Researcher: The target is 5-hydroxyisourate hydrolase, with this sequence: MGLSTHVLDTMHGGPAAGMEVALFTTEGDAATLVRRFTLNADGRSDGPLYDNSTLKTGTYRLVFDVAGYFKARGVALPEPNFLNKVSLDFGVAHADQHYHVPLLVSPWSYSTYRGS

The starting binder is a nanobody: QVQLVESGGGLVQAGGSLRLSCAASGRKAKINFMGWYRQAPGKQRELVAAIVGKTFWFYGDFVKGRFTISRGNAKNTVYLQMNSLSVEDTAVYYCAAFDFKPDKKKGKPPDWYLYWGQGTQVTVSS

Computed backbone of the complex, before any changes:
């Protein structure tokens, strides 16, 4: 099964279009970049980040460029920003399932839940 | 479908108070994240206040302690108590809900769904 994400911007009440995101596989403290992508107009990846045949049991990290997104929206952020990048480390226990990793975010807080 | 109905807007003199109400219908489960946004003519929509769960609140910087968000006794109802209003608070105020739920169609994962009320006008006269 695949991997996907969806980000909503709680400051403006809408999708986080144009946010930069990076996906890693992890092992202990080490991380290996899989890909970088930009969220579309709906605040989503354009497709599964992994297709069903390539998702493996293991641990992963999504890194969201939250400060870059809000700065690009013209938000005046303090220096240094409270949130800069938001990292979500998660496990895939069942590679035959789809994993959806949604994020709600503002300059000062974030929330996630496992979808799927 | 989740529907949000706002009430309590109107005309008020500067320095006055209003209490806005919002009730969500069409959702049996508790909606964890509800809030208020506003939009004045020619401006972008901006957060006024939000409540997440039972214990987390946050406010837009312009609120400066003047407004208080709270949950009502009725399920999925929120209030915005607005005090010390100024002409700069004149805007349409919208209730919003960020609802995390399964998609109605089989095979879709649970996700965030964003719902808006139709808005209630607040006008502060000097």
């Amino acid at each position: 099964m695949g991997l996907s994400t969806h980000v909503l911007d709680t400051m403006h009440g809408g999708p986080a279009a144009g946010m930069e995101v990076a996906l890693f596989t992890t092992e202990g403290d080490a991380a290996t970049l899989v890909r970088r992508f930009t969220l579309n107009a709906d605040g989503r990846s354009d497709g599964p980040l992994y297709d069903n045949s390539t998702l493996k049991t293991g641990t992963y990290r999504l890194v969201f460029d939250v400060a870059g997104y809000f700065k690009a929206r013209g938000v005046a952020l303090p220096e240094p920003n409270f949130l800069n990048k938001v990292s979500l480390d998660f496990g895939v226990a069942h590679a035959d399932q789809h994993y959806h990793v949604p994020l709600l975010v503002s300059p000062w807080s974030y929330s996630t839940y496992r979808g799927s | 479908q989740v529907q949000l109905v706002e009430s309590g807007g109107g005309l008020v003199q500067a320095g006055g108070s209003l209490r806005l109400s919002c009730a969500a219908s069409g959702r049996k489960a508790k909606i964890n994240f509800m809030g208020w946004y506003r939009q004045a003519p020619g401006k972008q929509r901006e957060l006024v206040a939000a409540i997440v769960g039972k214990t987390f609140w946050f406010y837009g910087d312009f609120v400066k302690g003047r407004f208080t968000i709270s949950r009502g006794n009725a399920k999925n109802t929120v209030y915005l108590q607005m005090n010390s209003l100024s002409v700069e608070d004149t805007a349409v105020y919208y209730c919003a809900a960020f609802d995390f739920k399964p998609d109605k169609k089989k095979g879709k994962p649970p996700d965030w769904y964003l719902y808006w009320g139709q808005g209630t006008q607040v006008t502060v006269s000097s």

Where do they meet?

Modeller: Every structure and outcome here is a prediction, with no measurement behind it. Numbering runs sequentially along each chain, not by an antibody scheme.

The binder's CDR3 dominates the site. Its Phe98, Phe100 and Trp112 cover a largely nonpolar target patch of Leu8, Pro102, Leu104 and Tyr113. Binder Asp111 hydrogen-bonds to target His6 and His100 and forms a salt bridge with target Arg44. Nearby, binder Phe33, Tyr37 and Arg45 meet the target's Thr10 to Gly13 stretch.

Researcher: Call the best design so far the incumbent. Would F56S with F98T make this binder worse or better?

Modeller: Far worse, by prediction. Binder Phe98 rests on target Leu8, Thr10 and Leu104, while Phe56 in CDR2 has no lasting contact. The mutant cannot be placed reliably on the target. A polar threonine may suit those leucines poorly, but the two mutations cannot be separated.

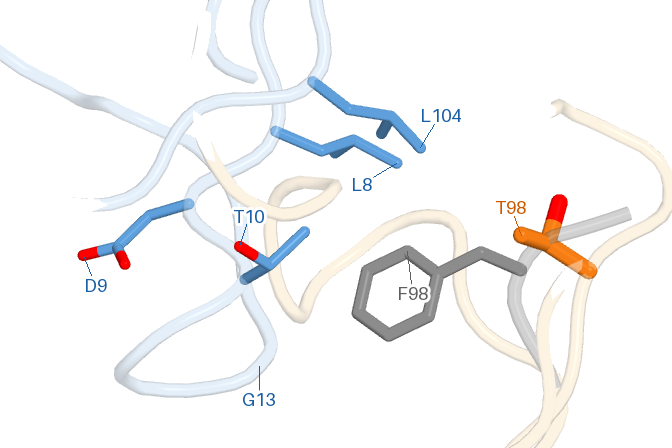
F98T, overlaid on the earlier pose, with the old side chain gray, the new one orange, and target residues including Leu8, Thr10 and Leu104 blue. Dashes in these pictures mark polar contacts in a single prediction; the discussion ignores those that don't recur across predictions.

Researcher: Would W112R disrupt binding?

Modeller: No, predicted binding looks about the same. Binder Trp112 lies against target Leu8, Pro102, Leu104 and Tyr113, whereas arginine finds no stable partner. The binder shifts, bringing its Val52 onto target Leu104 and its Phe100 onto target His6 and Leu104, which may offset the losses. The starting design stays.

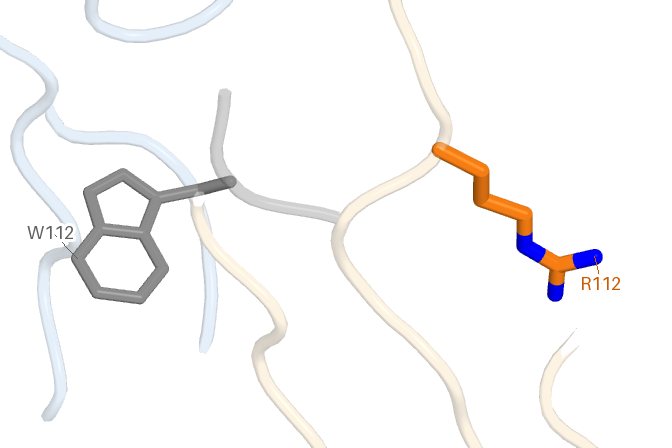
W112R, with the old binder overlaid on the new pose.

Researcher: Characterise the binding outcome of P110R.

Modeller: Impaired binding is predicted. Pro110 in CDR3 sits against target Gly115, and with arginine there is no dependable binding pose. Proline's rigidity may help this version of the loop hold its shape.

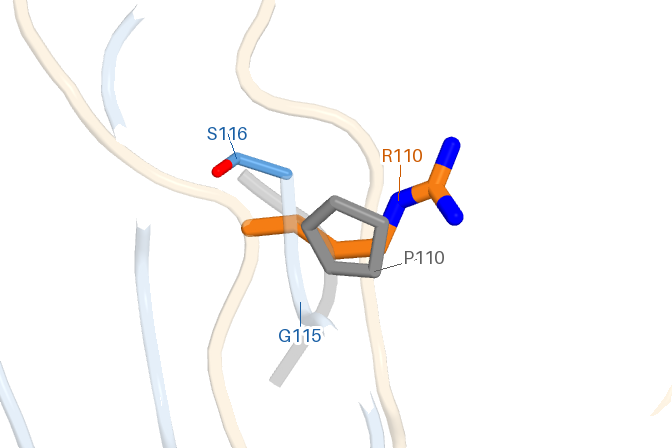
P110R beside target Gly115 and Ser116.

Researcher: Hypothetically, would F98V with P110R be worse or better?

Modeller: Far better in the predictions, and this mutant becomes the incumbent. Binder Val98 keeps only target Leu8 from phenylalanine's contacts, and binder Arg110 adds a backbone-to-backbone hydrogen bond with target Gly115. Binder Trp112 leaves target Pro102 for His6 and Val7, hydrogen-bonding to the His6 backbone. Since P110R alone does worse, F98V makes the difference, perhaps because a smaller side chain lets CDR3 settle differently. Whether valine needs the arginine is unknown.

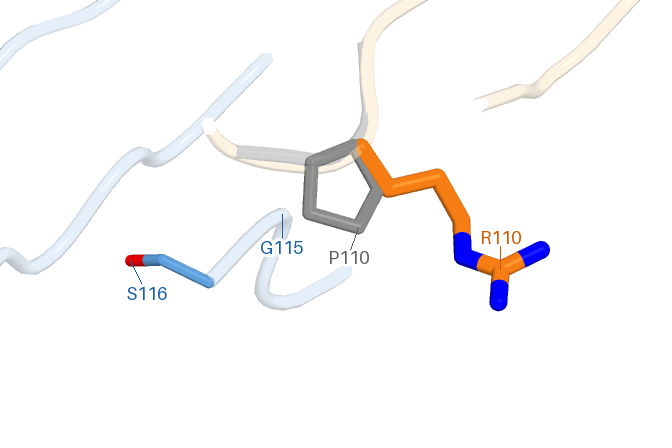
P110R in the double mutant, with target Gly115 and Ser116.

Researcher: Would D111V disrupt binding?

Modeller: Yes, modelled binding is severely disrupted. Binder Asp111 bonds to target His6, His100 and Arg44, but valine only grazes them. Binder Arg45 also loses its hydrogen bonds to the target backbone. This polar cluster probably needs a carboxylate, which both accepts hydrogen bonds and balances the arginine's charge.

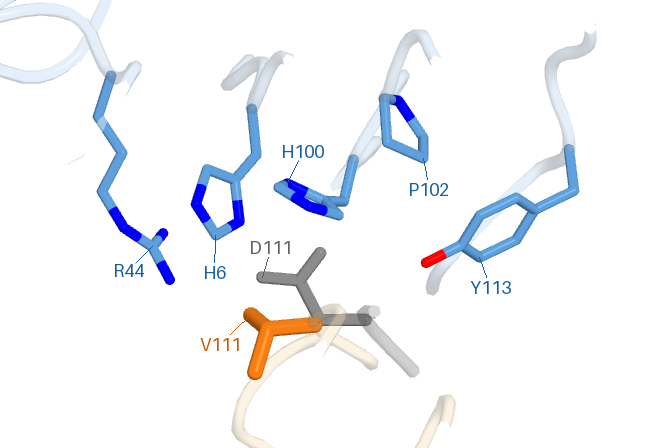
D111V among target His6, Arg44 and His100.

Researcher: Characterise the outcome of F58E with P109I.

Modeller: Improved binding is predicted, and both mutations carry forward. In CDR2, Phe58 has no consistent partner, whereas glutamate hydrogen-bonds to target Ser106 and Ser109, whose hydroxyls suit a carboxylate. In CDR3, Ile109 keeps proline's contact with target His100 and also reaches His98. Binder Phe56 now meets target Ser109. Either mutation, or both, could be responsible.

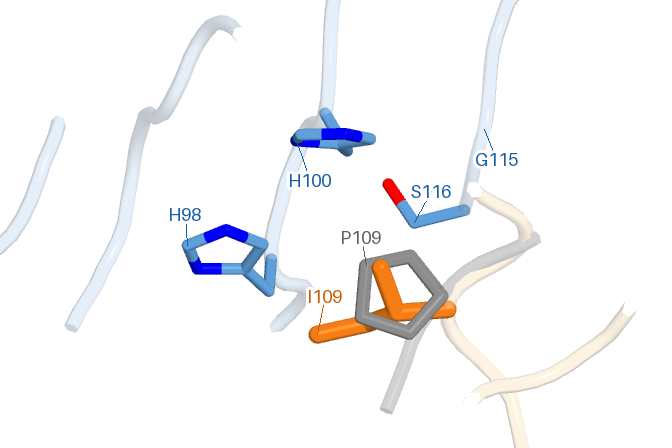
P109I beside target His98 and His100.

Researcher: Would R110M with W112M make binding worse or better?

Modeller: Worse, as computed. Binder Met110 keeps the backbone bond to target Gly115. Binder Met112 fits broadly against the target's strands, including Leu8 and Leu104, but lacks tryptophan's hydrogen bond to the His6 backbone. Binder Gln44 also loses its bond to target Arg73. Those losses may matter, though neither mutation is isolated.

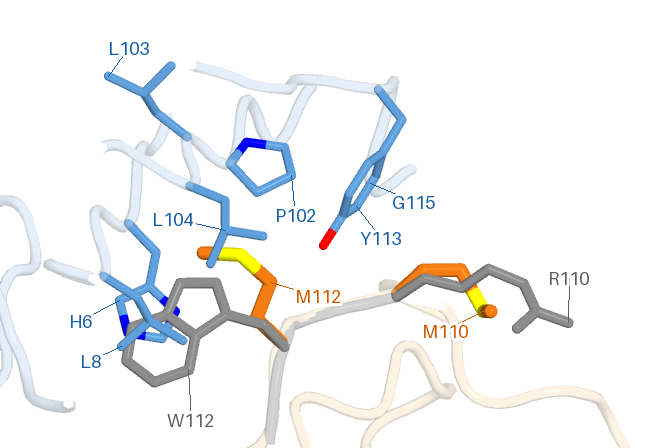
W112M and R110M with target His6, Leu8, Leu104 and Gly115.

Researcher: Would W112Y with L114G disrupt binding?

Modeller: Yes, a large loss is expected. In the incumbent, binder Trp112 spans target His6, Val7, Leu8, Pro15 and Leu104, and binder Leu114 covers target Gly13. No convincing complex emerges for the mutant. Tyrosine may fill the space less well, or glycine may loosen the base of CDR3.

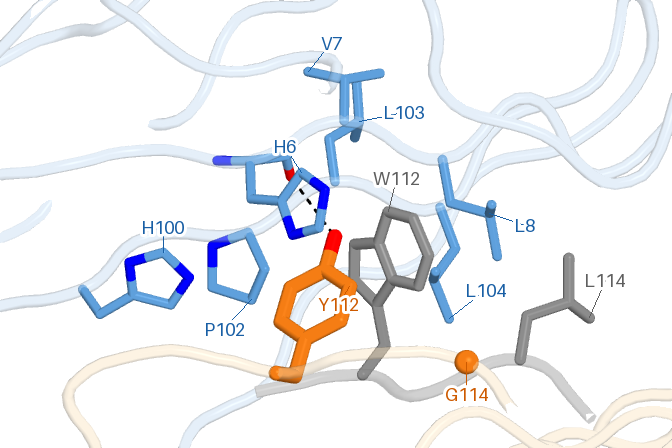
W112Y and L114G with target His6, Val7, Leu8 and Leu104.

Researcher: Characterise the outcome of F100E with L114H.

Modeller: Greatly impaired binding is predicted. Binder Phe100 lies on target Leu104 and Tyr113, and binder Leu114 on target Gly13, while the mutant's placement is uncertain. A charge on that nonpolar patch is plausibly costly, but the histidine could contribute too.

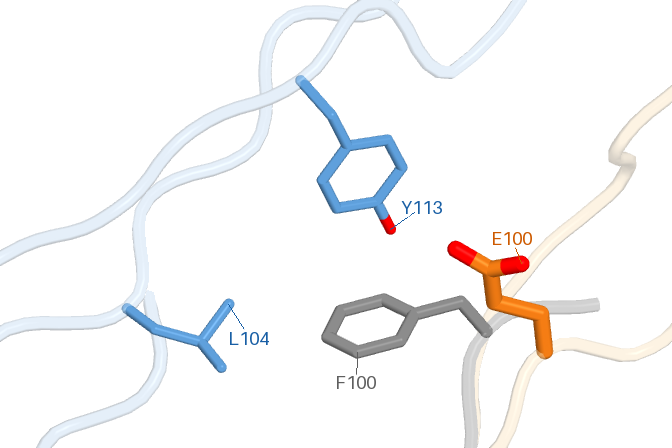
F100E, overlaid on the earlier pose, with target Leu104 and Tyr113.

Researcher: Would I109D with W112L be worse or better?

Modeller: Worse, by prediction. Binder Asp109 gains hydrogen bonds to the target backbone at His98 and His100, plus a salt bridge with target Arg114. However, binder Leu112 sits on target Pro102 and Tyr113, giving up tryptophan's hold on Val7, Leu8 and Leu104, and binder Arg110 loses its backbone bond. The new polar contacts apparently fail to compensate.

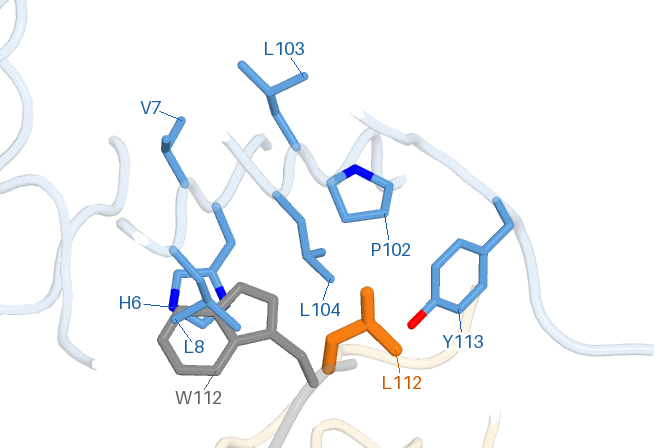
W112L with target Leu8, Pro102, Leu104 and Tyr113.

Researcher: Would R110L with W112M disrupt binding?

Modeller: Yes, modelled binding weakens. Binder Leu110 still touches target Gly115 but loses the backbone bond, and binder Met112 again offers broad packing without the bond to target His6. Both Met112 mutants do worse, which suggests that the indole matters in this pose, although each also replaces binder Arg110.

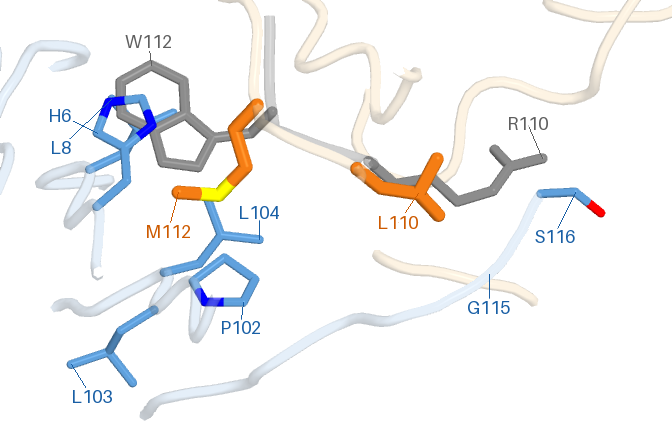
W112M and R110L with target His6, Leu8, Leu104 and Gly115.

Researcher: Characterise the outcome of F56K.

Modeller: Predicted binding is essentially unchanged, so the incumbent stays. Binder Phe56 leans on target Ser109, while lysine just brushes target Tyr110. The ring's contact seems to contribute little.

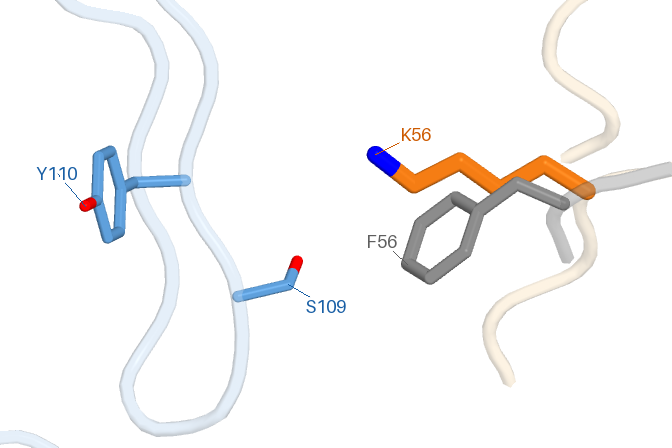
F56K near target Ser109 and Tyr110.

Researcher: Hypothetically, would D111P make binding worse or better?

Modeller: Far worse, as modelled. Binder Pro111 still nestles against target His6 and His100, but without aspartate's hydrogen bonds or its salt bridge to target Arg44. Binder Trp112 also leaves target Leu104. Filling the space appears insufficient, and proline may strain the loop as well.

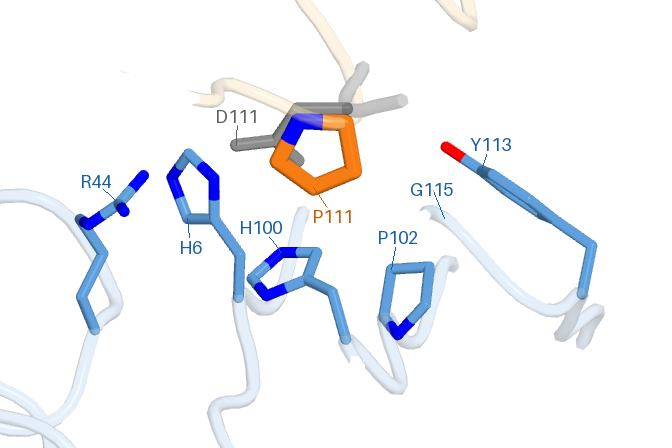
D111P among target His6, Arg44 and His100.

Researcher: Would D111S with L114H disrupt binding?

Modeller: Yes, predicted binding falls sharply. The mutations replace the binder's partner for target His6, Arg44 and His100 and its leucine over target Gly13, and no trustworthy pose remains. Serine is probably too short and neutral to replace aspartate, though L114H may share the blame.

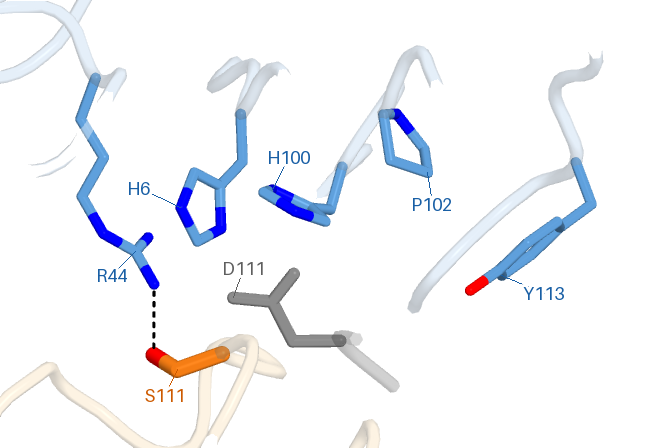
D111S with target His6, Arg44 and His100.

Researcher: Characterise the outcome of F56W.

Modeller: Roughly unchanged binding is expected, and binder Phe56 stays. Tryptophan rests on target Ser109 just as phenylalanine does, so the larger ring finds nothing extra.

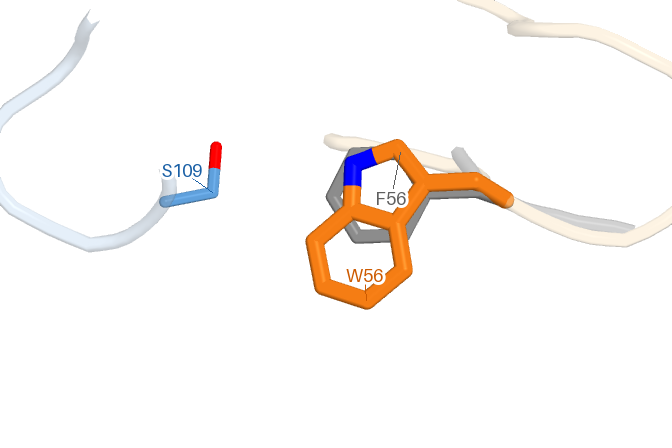
F56W beside target Ser109.

Researcher: Would N32V make binding worse or better?

Modeller: Better, by prediction, and it joins the incumbent. Asn32 in CDR1 makes no lasting contact, whereas valine lies against target Tyr113. It probably extends the nonpolar cover over that aromatic ring.

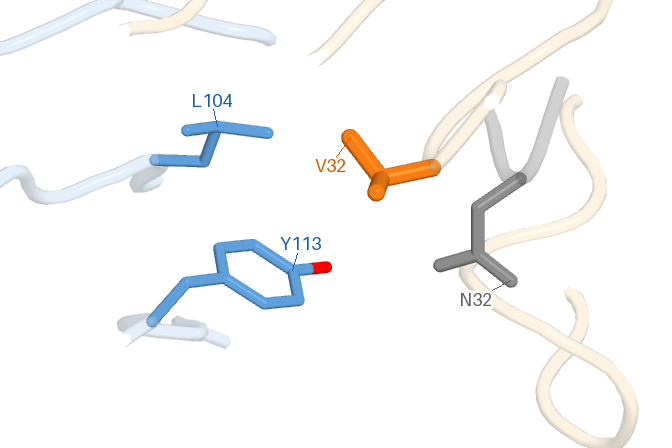
N32V with target Leu104 and Tyr113.

Researcher: Would V98T disrupt binding?

Modeller: Yes, computed binding is severely disrupted. Binder Val98 now only skims target Leu8 and Leu104, and threonine skims Leu8 alone, which hardly explains so large an effect. Elsewhere, binder Val32, Gln44 and Phe100 lose target Tyr113, Arg73 and Pro102, respectively, although CDR3 gains backbone bonds to target Tyr113. Threonine is close to valine in shape, so its hydroxyl may unsettle the surrounding nonpolar packing.

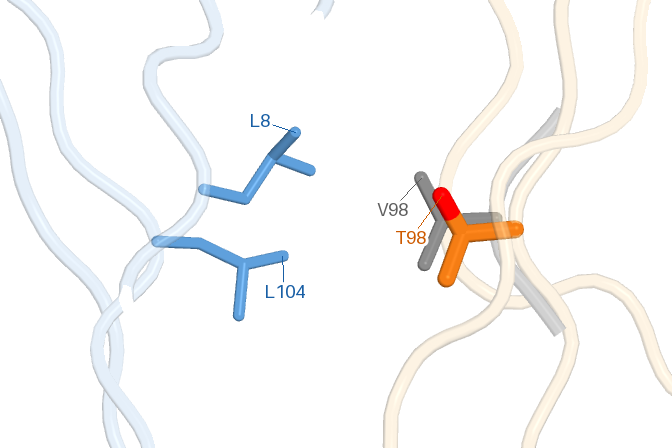
V98T near target Leu8 and Leu104.

Researcher: Which design comes out best overall?

Modeller: The one carrying N32V, F58E, F98V, P109I and P110R, which has a confidently modelled interface and is predicted to bind far better than the start: QVQLVESGGGLVQAGGSLRLSCAASGRKAKIVFMGWYRQAPGKQRELVAAIVGKTFWEYGDFVKGRFTISRGNAKNTVYLQMNSLSVEDTAVYYCAAVDFKPDKKKGKIRDWYLYWGQGTQVTVSS

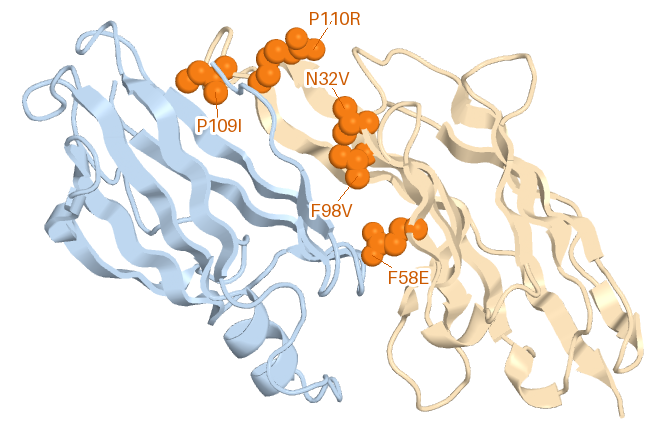
The final complex, with the target pale blue, the binder pale orange, and side chains that differ from the start as orange spheres.

Researcher: What does this target want from a binder?

Modeller: The predictions most clearly favor aspartate at binder position 111, facing target His6, Arg44 and His100, and a compact, nonpolar valine at binder position 98. They also favor keeping binder Trp112 and Phe100 on the nonpolar patch and binder Leu114 over target Gly13. That evidence comes from paired mutations, however, and the starting design tolerates W112R with a shifted pose.

Around this core, they favor binder Val32 against target Tyr113 and, as a pair, binder Glu58 by the target's serines and binder Ile109 by its histidines. Binder Arg110 bonds through its backbone and is favored only alongside Val98. Binder position 56 accepts lysine or tryptophan with little effect.

They argue against removing the binder's carboxylate at 111, putting a hydroxyl at 98, or making paired changes that strip its large nonpolar side chains from 100, 112 and 114.